# Design review: a 64-residue minibinder against a DUF3151 domain-containing protein

Target sequence: MNSLTPGADLMAGPPPIHLPEDPAAAELVEGADVMEVVRRHPESPIAWATLGLLLADQTEDLDDLVTVYAYARVGYHRSLDQLRRNGWKGHGPVPWEHEPNRGFLQSLGLLALAARQIGETAEWERCAQFLRDSSRTAYDELLGDPDGDPDGDPDGDLDG

Starting binder sequence: EEEEEEELEGLSKTEREIVMKLKDDGVSVKEVMKKYVAVENDISLFYFLFFLAIRRRNRKIRRQ

Predicted complex (target, then binder):
Amino acid sequence: MNSLTPGADLMAGPPPIHLPEDPAAAELVEGADVMEVVRRHPESPIAWATLGLLLADQTEDLDDLVTVYAYARVGYHRSLDQLRRNGWKGHGPVPWEHEPNRGFLQSLGLLALAARQIGETAEWERCAQFLRDSSRTAYDELLGDPDGDPDGDPDGDLDG
Amino acid sequence: EEEEEEELEGLSKTEREIVMKLKDDGVSVKEVMKKYVAVENDISLFYFLFFLAIRRRNRKIRRQ
């Protein structure tokens, strides 16, 4: 049962998670080939998410979007490993403001969008809600309506 | 034009690919670079470009 009142039994809710820096980010900034970065750092969420993002920018083909989904899925799951190693108990804040957390938050956002594009509506809704629960800021910025309501509701955006 | 090409010369291949797609949506490369030059962190710029790219994808999907 998720706690809806973080201080009900304790003075405060779960502490925010602050992941360590991801060395793959520096390699990507230095111009290394993305697949080579993934081979060197298969544990890196941002490296896998970068593979997915670049492919998604090249294509609208559904078969390729399944590949985007797979890359985002790996980045997301590697992030869960890192969160657990850093004190995450399955819930609680993962602040967008802490930059190294963005490997997780952006992998999850990309996964949500890929799930929506391939028609996996339940997974889109789960990922969007999980993102919102982890960081309202990340949810608003990544999945919100940039031209309208900044608090856009993923259940209300599109049923198709 | 030439000024934009000079600004892009400092970006990795991955960052250039992201920026070129953002330009297709009318995002000013000059304004993006001015904001993040003031922050003075290449890794922060990468995460910011990634964020803009995800927002771009969300916008496209919402319009479909």

The site on this DUF3151 domain-containing protein is mostly helical. Target A25, A26, L28, V29 and I46 form a hydrophobic patch that continues past L53 toward L110, L113, L142 and L143, with the acidic D57, E99, E141 and D145 around it. The starting binder lays helix 4 along this surface, with further contacts from helix 2 and loops.

All structures and binding effects here are computed, and none of the binders has been made or tested. Each design adds the binder mutations in its heading to the incumbent, the best design so far. Because mutations arrive in groups, explanations for individual residues are inferences.

## F to Y at position 46, A to V at 53, R to I at 59

The design ranks far worse than the start and cannot be placed reliably on the target. In the start, binder F46 rests against target L28, V29 and I46, binder A53 against target L53, and binder R59 against target P146. A hydroxyl in the hydrophobic patch or crowding from valine could explain the loss.

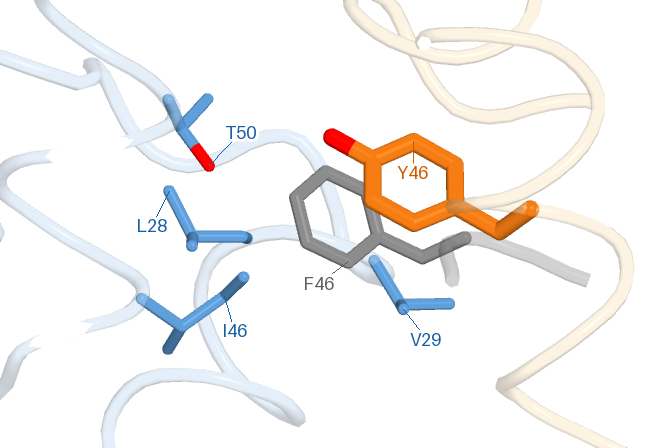
F to Y at binder position 46 near target L28, V29 and I46, with the old side chain gray, the new one orange and target residues blue. The close-ups each come from a single predicted structure, whose polar contacts are dashed; a bond that most other predictions lack is treated as absent in the text.

## K to E at position 30, F to V at 50, R to Q at 57, N to R at 58

This combination is predicted to improve binding and becomes the incumbent. In a shifted pose, binder R58 keeps asparagine's packing against target L113 and L143, adds L142, and hydrogen-bonds to the target backbone at E141, L142 and G144. Arginine's long stem and polar tip plausibly suit this helix end.

The smaller binder V50 retains only target I46 and Q106. Binder Q57 stays against target A56 but gives up the salt bridge to target D57 and the hydrogen bond to Q117. Position 30, in helix 3, makes no lasting contact in either form.

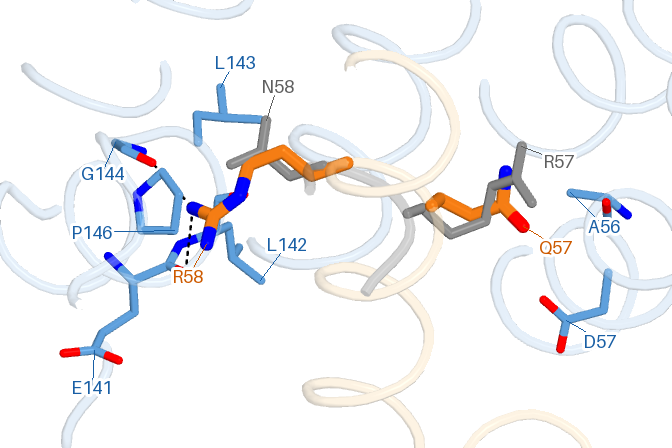
N to R at binder position 58 and R to Q at 57, with target A56, D57 and E141 through G144.

## T to W at position 14, F to S at 46, Y to E at 47, R to E at 62

Predicted binding is greatly impaired, and no dependable pose emerges. Binder T14 and R62 only graze the target in the incumbent, whereas binder F46 covers the hydrophobic patch and Y47 lies against target A25, I46, E99 and R102. Removing both rings is the likely cost, perhaps compounded by placing glutamate near target E99.

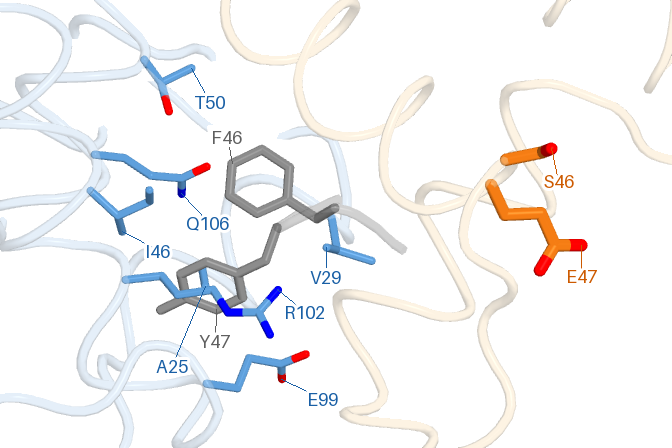
Y to E at binder position 47 and F to S at 46, overlaid on the incumbent's pose beside target V29, I46, E99 and R102.

## K to Y at position 13, D to W at 42, Y to N at 47

This design ranks far worse. Binder N47 only skims target I46, E99 and Q106, suggesting that asparagine is too short to replace the ring. Binder Y13 forfeits lysine's salt bridge to target D33, while W42, in a binder loop, simply keeps the existing contact with target V29. Binder I43 also leaves target A25 and A26.

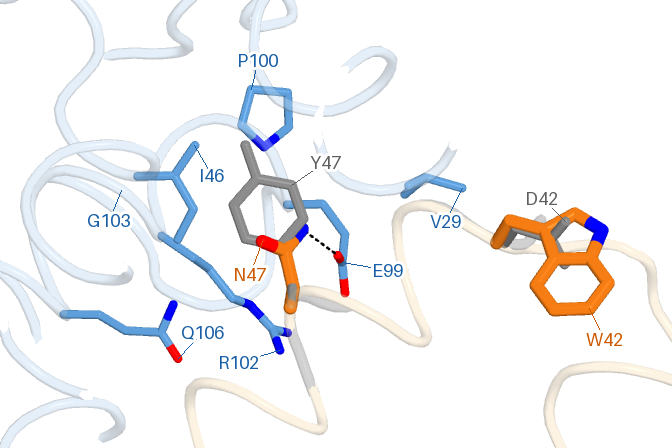
Y to N at binder position 47 and D to W at 42, with target V29, I46, E99 and Q106.

## I to W at position 43, Y to Q at 47, V to S at 50

The mutations are predicted to diminish binding sharply, leaving the pose uncertain. Binder I43 normally meets target A25, A26 and V29, and binder V50 meets target I46 and Q106. Tryptophan may be too bulky at 43, while glutamine and serine make the next turns of the binding face more polar.

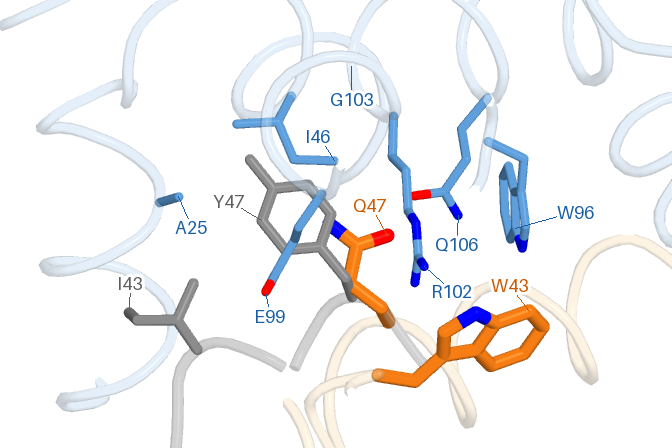
Y to Q at binder position 47 and I to W at 43, near target A25, I46, E99 and R102.

## S to L at position 12, K to A at 21, I to N at 43, A to Y at 53

The result ranks far worse than the incumbent. Binder N43 only brushes the patch that isoleucine covers, as might be expected of an amide on a nonpolar surface. Binder L12 loses target L28 and V29, and binder A21 loses target D57. Binder Y53 reaches target D57 as well as L53, without rescuing the design.

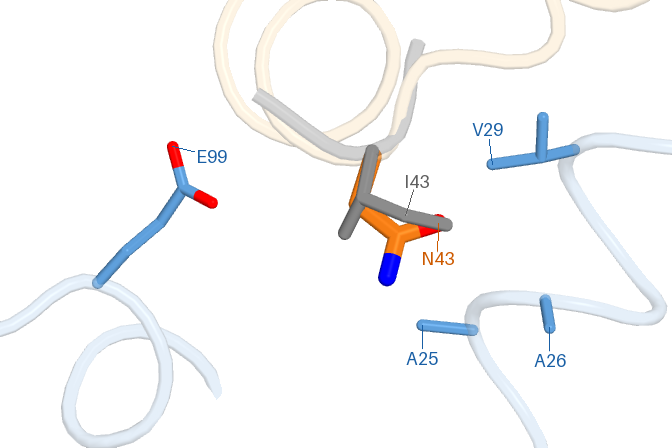
I to N at binder position 43, beside target A25, A26, V29 and E99.

## I to W at position 18, R to H at 56, Q to K at 57, R to I at 62

Together these are predicted to impair binding severely. The pose moves and contacts appear: binder W18 engages target T50, L53, L54 and D57, binder K57 hydrogen-bonds to target Q117, and binder I62 meets target L113 and P146. However, binder H56 loses the salt bridge to target D57, and binder I43 and F46 leave target A25. These mixed changes do not readily explain so large a drop.

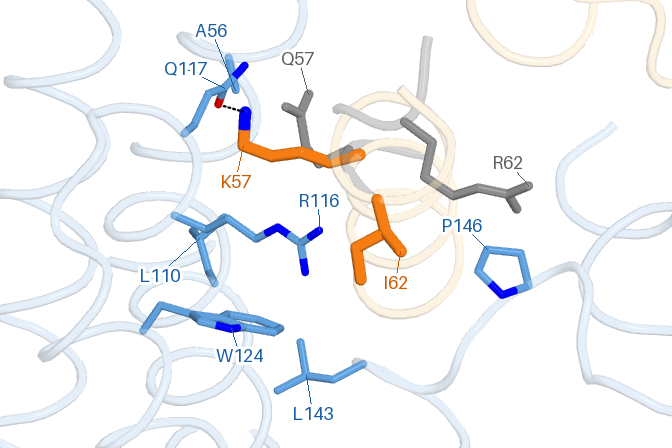
R to I at binder position 62 and Q to K at 57, with target A56, L110, Q117 and P146.

## Y to E at position 36, F to L at 46, R to K at 56

The design ranks worse. Binder L46 holds target A25, L28 and V29 but no longer reaches I46 or T50, so leucine appears to have suitable chemistry and insufficient span. Binder K56 preserves the salt bridge to target D57, and position 36 has no stable target contact before or after.

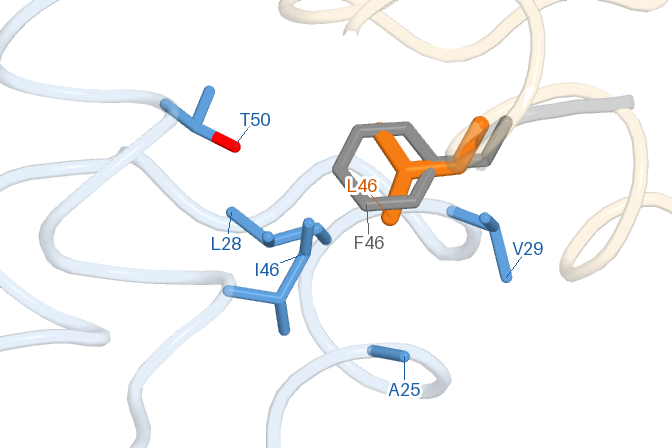
F to L at binder position 46, among target A25, L28, V29, I46 and T50.

## F to G at position 46, Y to I at 47, R to K at 58, R to L at 59

Predicted binding diminishes greatly, with no trustworthy placement of the binder. Glycine removes the side chain that covers the hydrophobic patch and may weaken helix 4, and the neighboring ring goes too. Lysine may not reproduce binder R58's hydrogen bonds to the target backbone. Binder R59 has no lasting contact to lose.

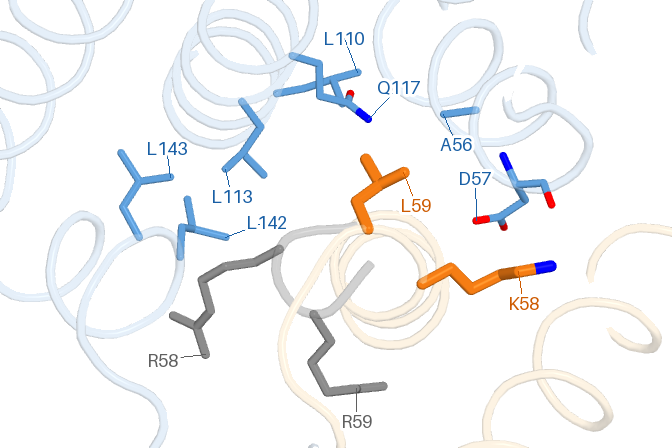
R to K at binder position 58 and R to L at 59, overlaid on the incumbent's pose with target L113, L142 and L143.

## N to G at position 41, S to E at 44, L to A at 52

This design ranks better, and all its mutations carry forward. Binder E44 trades serine's hydrogen bond to target E99 for packing against it, which brings like charges together. Binder G41 just grazes target V29, and binder A52 stays off the interface.

These local contacts do not explain the gain, but the accompanying shift in pose might. Binder V29, in helix 3, now rests on target L54 and D57, with a backbone hydrogen bond to the latter. Meanwhile binder S12 releases target L28 and V29, and binder K21 releases target D57.

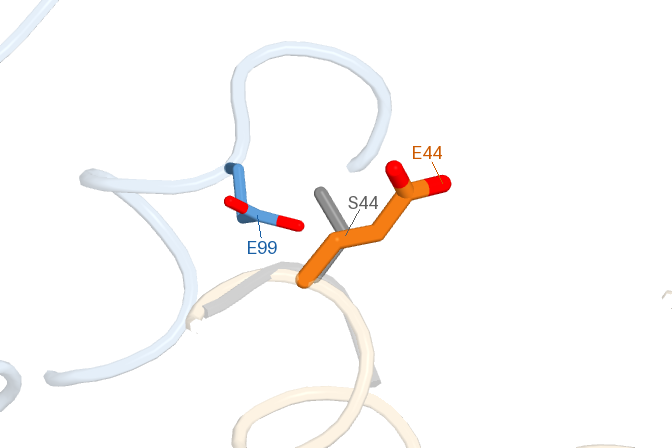
S to E at binder position 44, next to target E99.

## I to Q at position 43, I to F at 54, R to W at 55

Against the new incumbent, this ranks far worse. Binder F54 adds target G109, L110 and L113 to isoleucine's partners. However, binder W55 loses the salt bridge to target E141, binder Q43 loses target A26, and binder V50 leaves target I46. The larger ring may lift the helix despite its extra contacts, though the other mutations could equally be responsible.

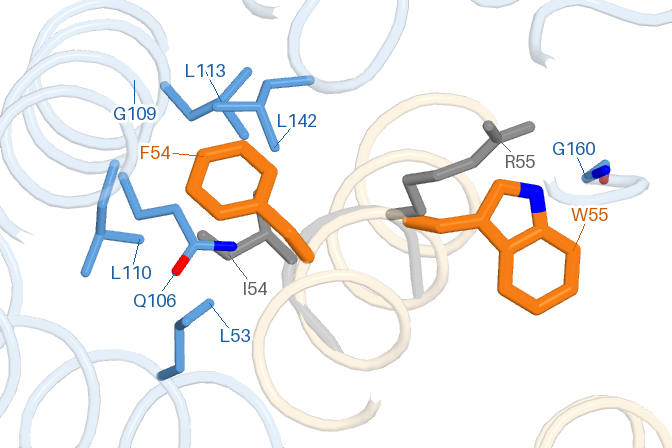
I to F at binder position 54 and R to W at 55, with target L53, Q106, L110 and L142.

## A to Q at position 38, I to V at 43, F to S at 51

These mutations are predicted to boost binding, and the design takes over as incumbent. Binder Q38 reaches from helix 3 to pack against target V29 and G31 and hydrogen-bond to the backbone of L28, where alanine makes only glancing contact. Binder V43 covers target A25 along with A26 and V29.

Binder S51 gives up the ring's packing against target E141 and L142, keeps W96, and offers Q106 a side-chain hydrogen bond. Smaller residues may let helix 4 settle closer, consistent with a new backbone hydrogen bond between binder Y47 and target Q106.

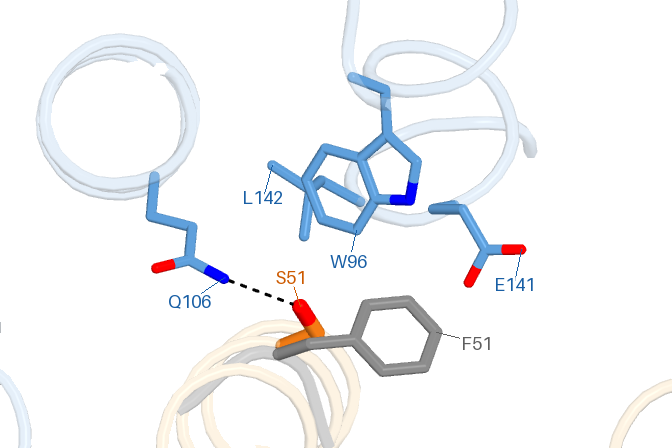
F to S at binder position 51, among target W96, Q106, E141 and L142.

## E to V at position 3, E to P at 6, R to K at 55, R to E at 56

Predicted binding is essentially unchanged, so the incumbent stays. Binder K55 keeps the salt bridge to target E141, and the helix 1 mutations lie off the interface. Binder E56 loses the bridge to target D57, which suggests that this pairing is dispensable here.

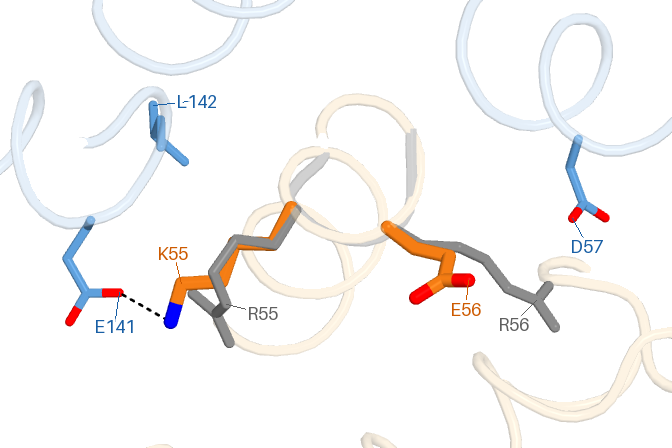
R to K at binder position 55 and R to E at 56, with target D57, E141 and L142.

## M to K at position 33, Y to H at 47, R to K at 62

The design ranks far worse. Binder H47 gains hydrogen bonds to target E99 and Q106 but loses A25, hinting that polar contacts cannot replace tyrosine's reach. Binder K62 drops the salt bridge that the incumbent's arginine makes with target D145, and binder K33 loses methionine's light touch on target V34 and L54. The pose shifts, pulling binder V29 off target L54 and D57.

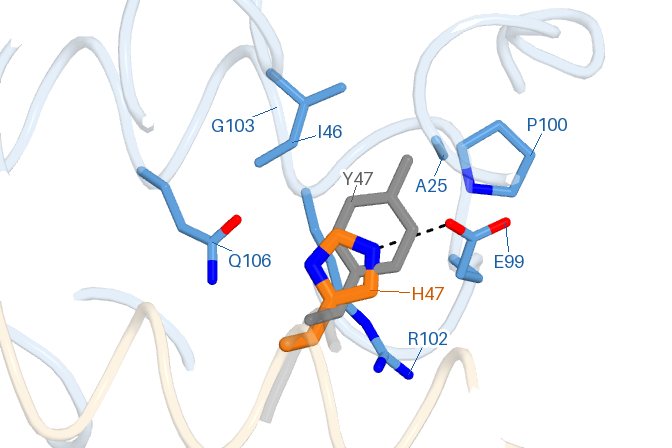
Y to H at binder position 47, near target A25, I46, E99, R102 and Q106.

## D to I at position 42, Y to S at 47, R to M at 58

This set is predicted to impair binding heavily. Binder S47 hydrogen-bonds to target Q106 but retains none of tyrosine's packing, a probable cost. Binder M58 adds target W124 while losing the hydrogen bond to the L142 backbone, and binder I42 firms up contact with target V29. As the pose moves, binder V29 again detaches.

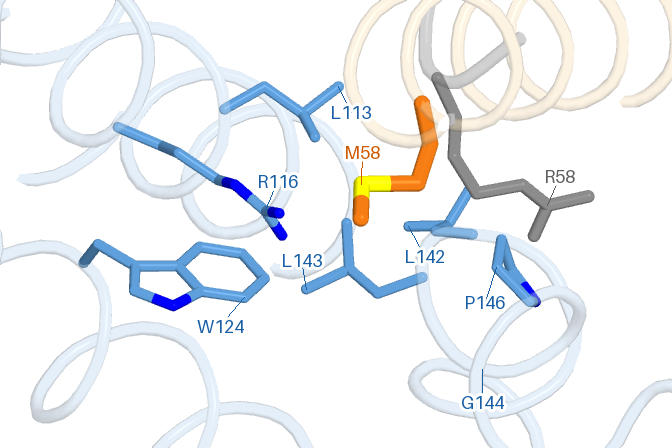
R to M at binder position 58, beside target L113, W124, L142 and L143.

## E to F at position 3, S to D at 28, Q to T at 57, I to L at 61

The outcome is a far worse rank. Binder L61 keeps target Q117 but exchanges L113 and R116 for L65, so side-chain shape may matter here. Binder T57 swaps packing against target A56 for a hydrogen bond to D57, and binder F3 makes no stable contact. Binder D28 puts an acid where serine grazes target D57, and repulsion might explain why the pose shifts and the adjacent binder V29 lets go.

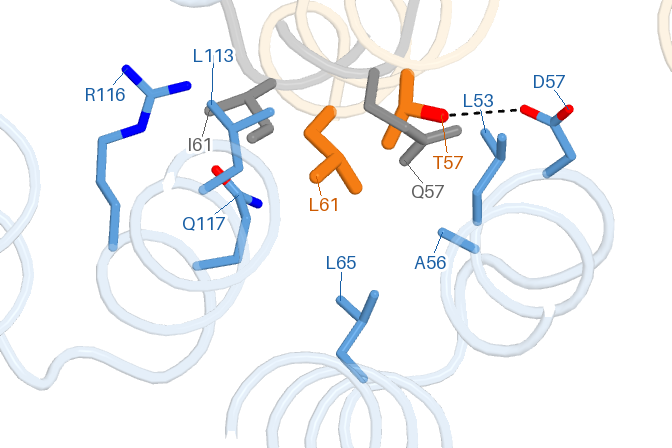
I to L at binder position 61 and Q to T at 57, with target A56, D57, L65, L113 and Q117.

## D to P at position 42, F to R at 46, K to G at 60

Binding is predicted to diminish steeply, and the binder finds no reliable pose. Arginine at 46 would bring a charge into the hydrophobic patch, the likeliest problem. Glycine also removes the binder K60 side chain, which hydrogen-bonds to the target A56 backbone, and proline constrains the loop before helix 4.

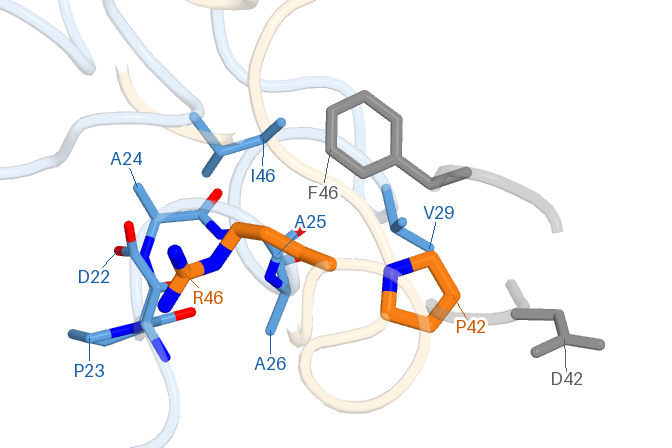
F to R at binder position 46 and D to P at 42, overlaid on the incumbent's pose near target A25, A26, V29 and I46.

## F to Q at position 46, R to N at 55, R to K at 62, Q to R at 64

This design also ranks far worse, and its placement is unresolved. Glutamine is probably a poor match for the nonpolar surface under binder F46. The mutations at 55 and 62 put salt bridges to target E141 and D145 at risk, whereas binder Q64 has only a faint contact with target E60 to lose.

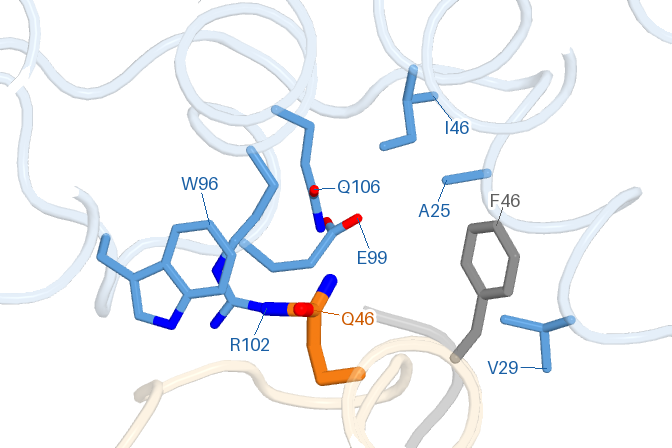
F to Q at binder position 46, with target A25, V29, I46 and Q106.

## F to V at position 46, Y to N at 47, R to H at 58, K to E at 60

The combination ranks worse and is not kept. Binder V46 holds only target L28 and V29. Binder N47 hydrogen-bonds to target E99 and retains R102 and Q106, but loses A25 and I46. Binder H58 still packs against target L113 and L143, while binder E60 loses the hydrogen bond to target A56. New packing of binder M33 against target L28 and T50 may partly cover for the missing rings.

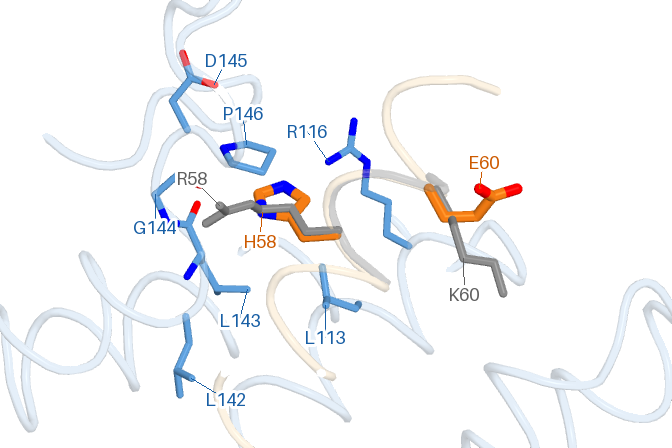
R to H at binder position 58 and K to E at 60, with target L113, L142, L143 and P146.

## The mutations carried forward

The best design overall is the incumbent formed by A to Q at position 38, I to V at 43 and F to S at 51. It inherits binder E30, V50, Q57 and R58, along with G41, E44 and A52. It ranks far better than the start, and its interface is predicted with confidence.

Final binder sequence: EEEEEEELEGLSKTEREIVMKLKDDGVSVEEVMKKYVQVEGDVELFYFLVSAAIRRQRRKIRRQ

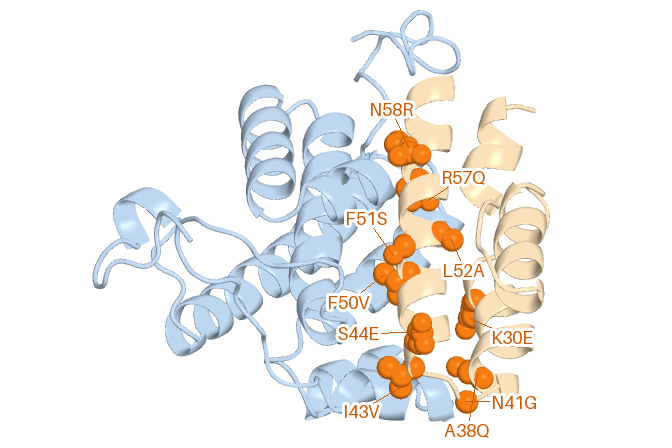
The whole final complex, with the target pale blue, the binder pale orange and side chains that differ from the start as orange spheres.

## What this target wants from a binder

The predictions favor a helix with phenylalanine at 46, spanning target A25, L28, V29, I46 and T50, and tyrosine at 47, linking that patch to target E99 and R102. Every design replacing either ranks worse, although always with other mutations present. At 46, designs with leucine or valine lose less than those with glycine or a polar or charged group.

Around these rings, the favored binder residues are compact and nonpolar: V43, V50, A53 and I54, with I61 against target L113, R116 and Q117. Binder S51 supplies a hydrogen bond to target Q106, and binder R58 combines packing with a hydrogen bond to the target L142 backbone. Arginine or lysine at 55 pairs with target E141, and arginine at 62 with target D145. On helix 3, binder V29 and Q38 extend the interface through packing and hydrogen bonds involving backbone atoms.

The predictions argue against shrinking or charging the aromatic pair and, more tentatively, against polar residues at 43, large rings at 43, 53 or 54, and mutations that pull helix 3 away from target L54 and D57.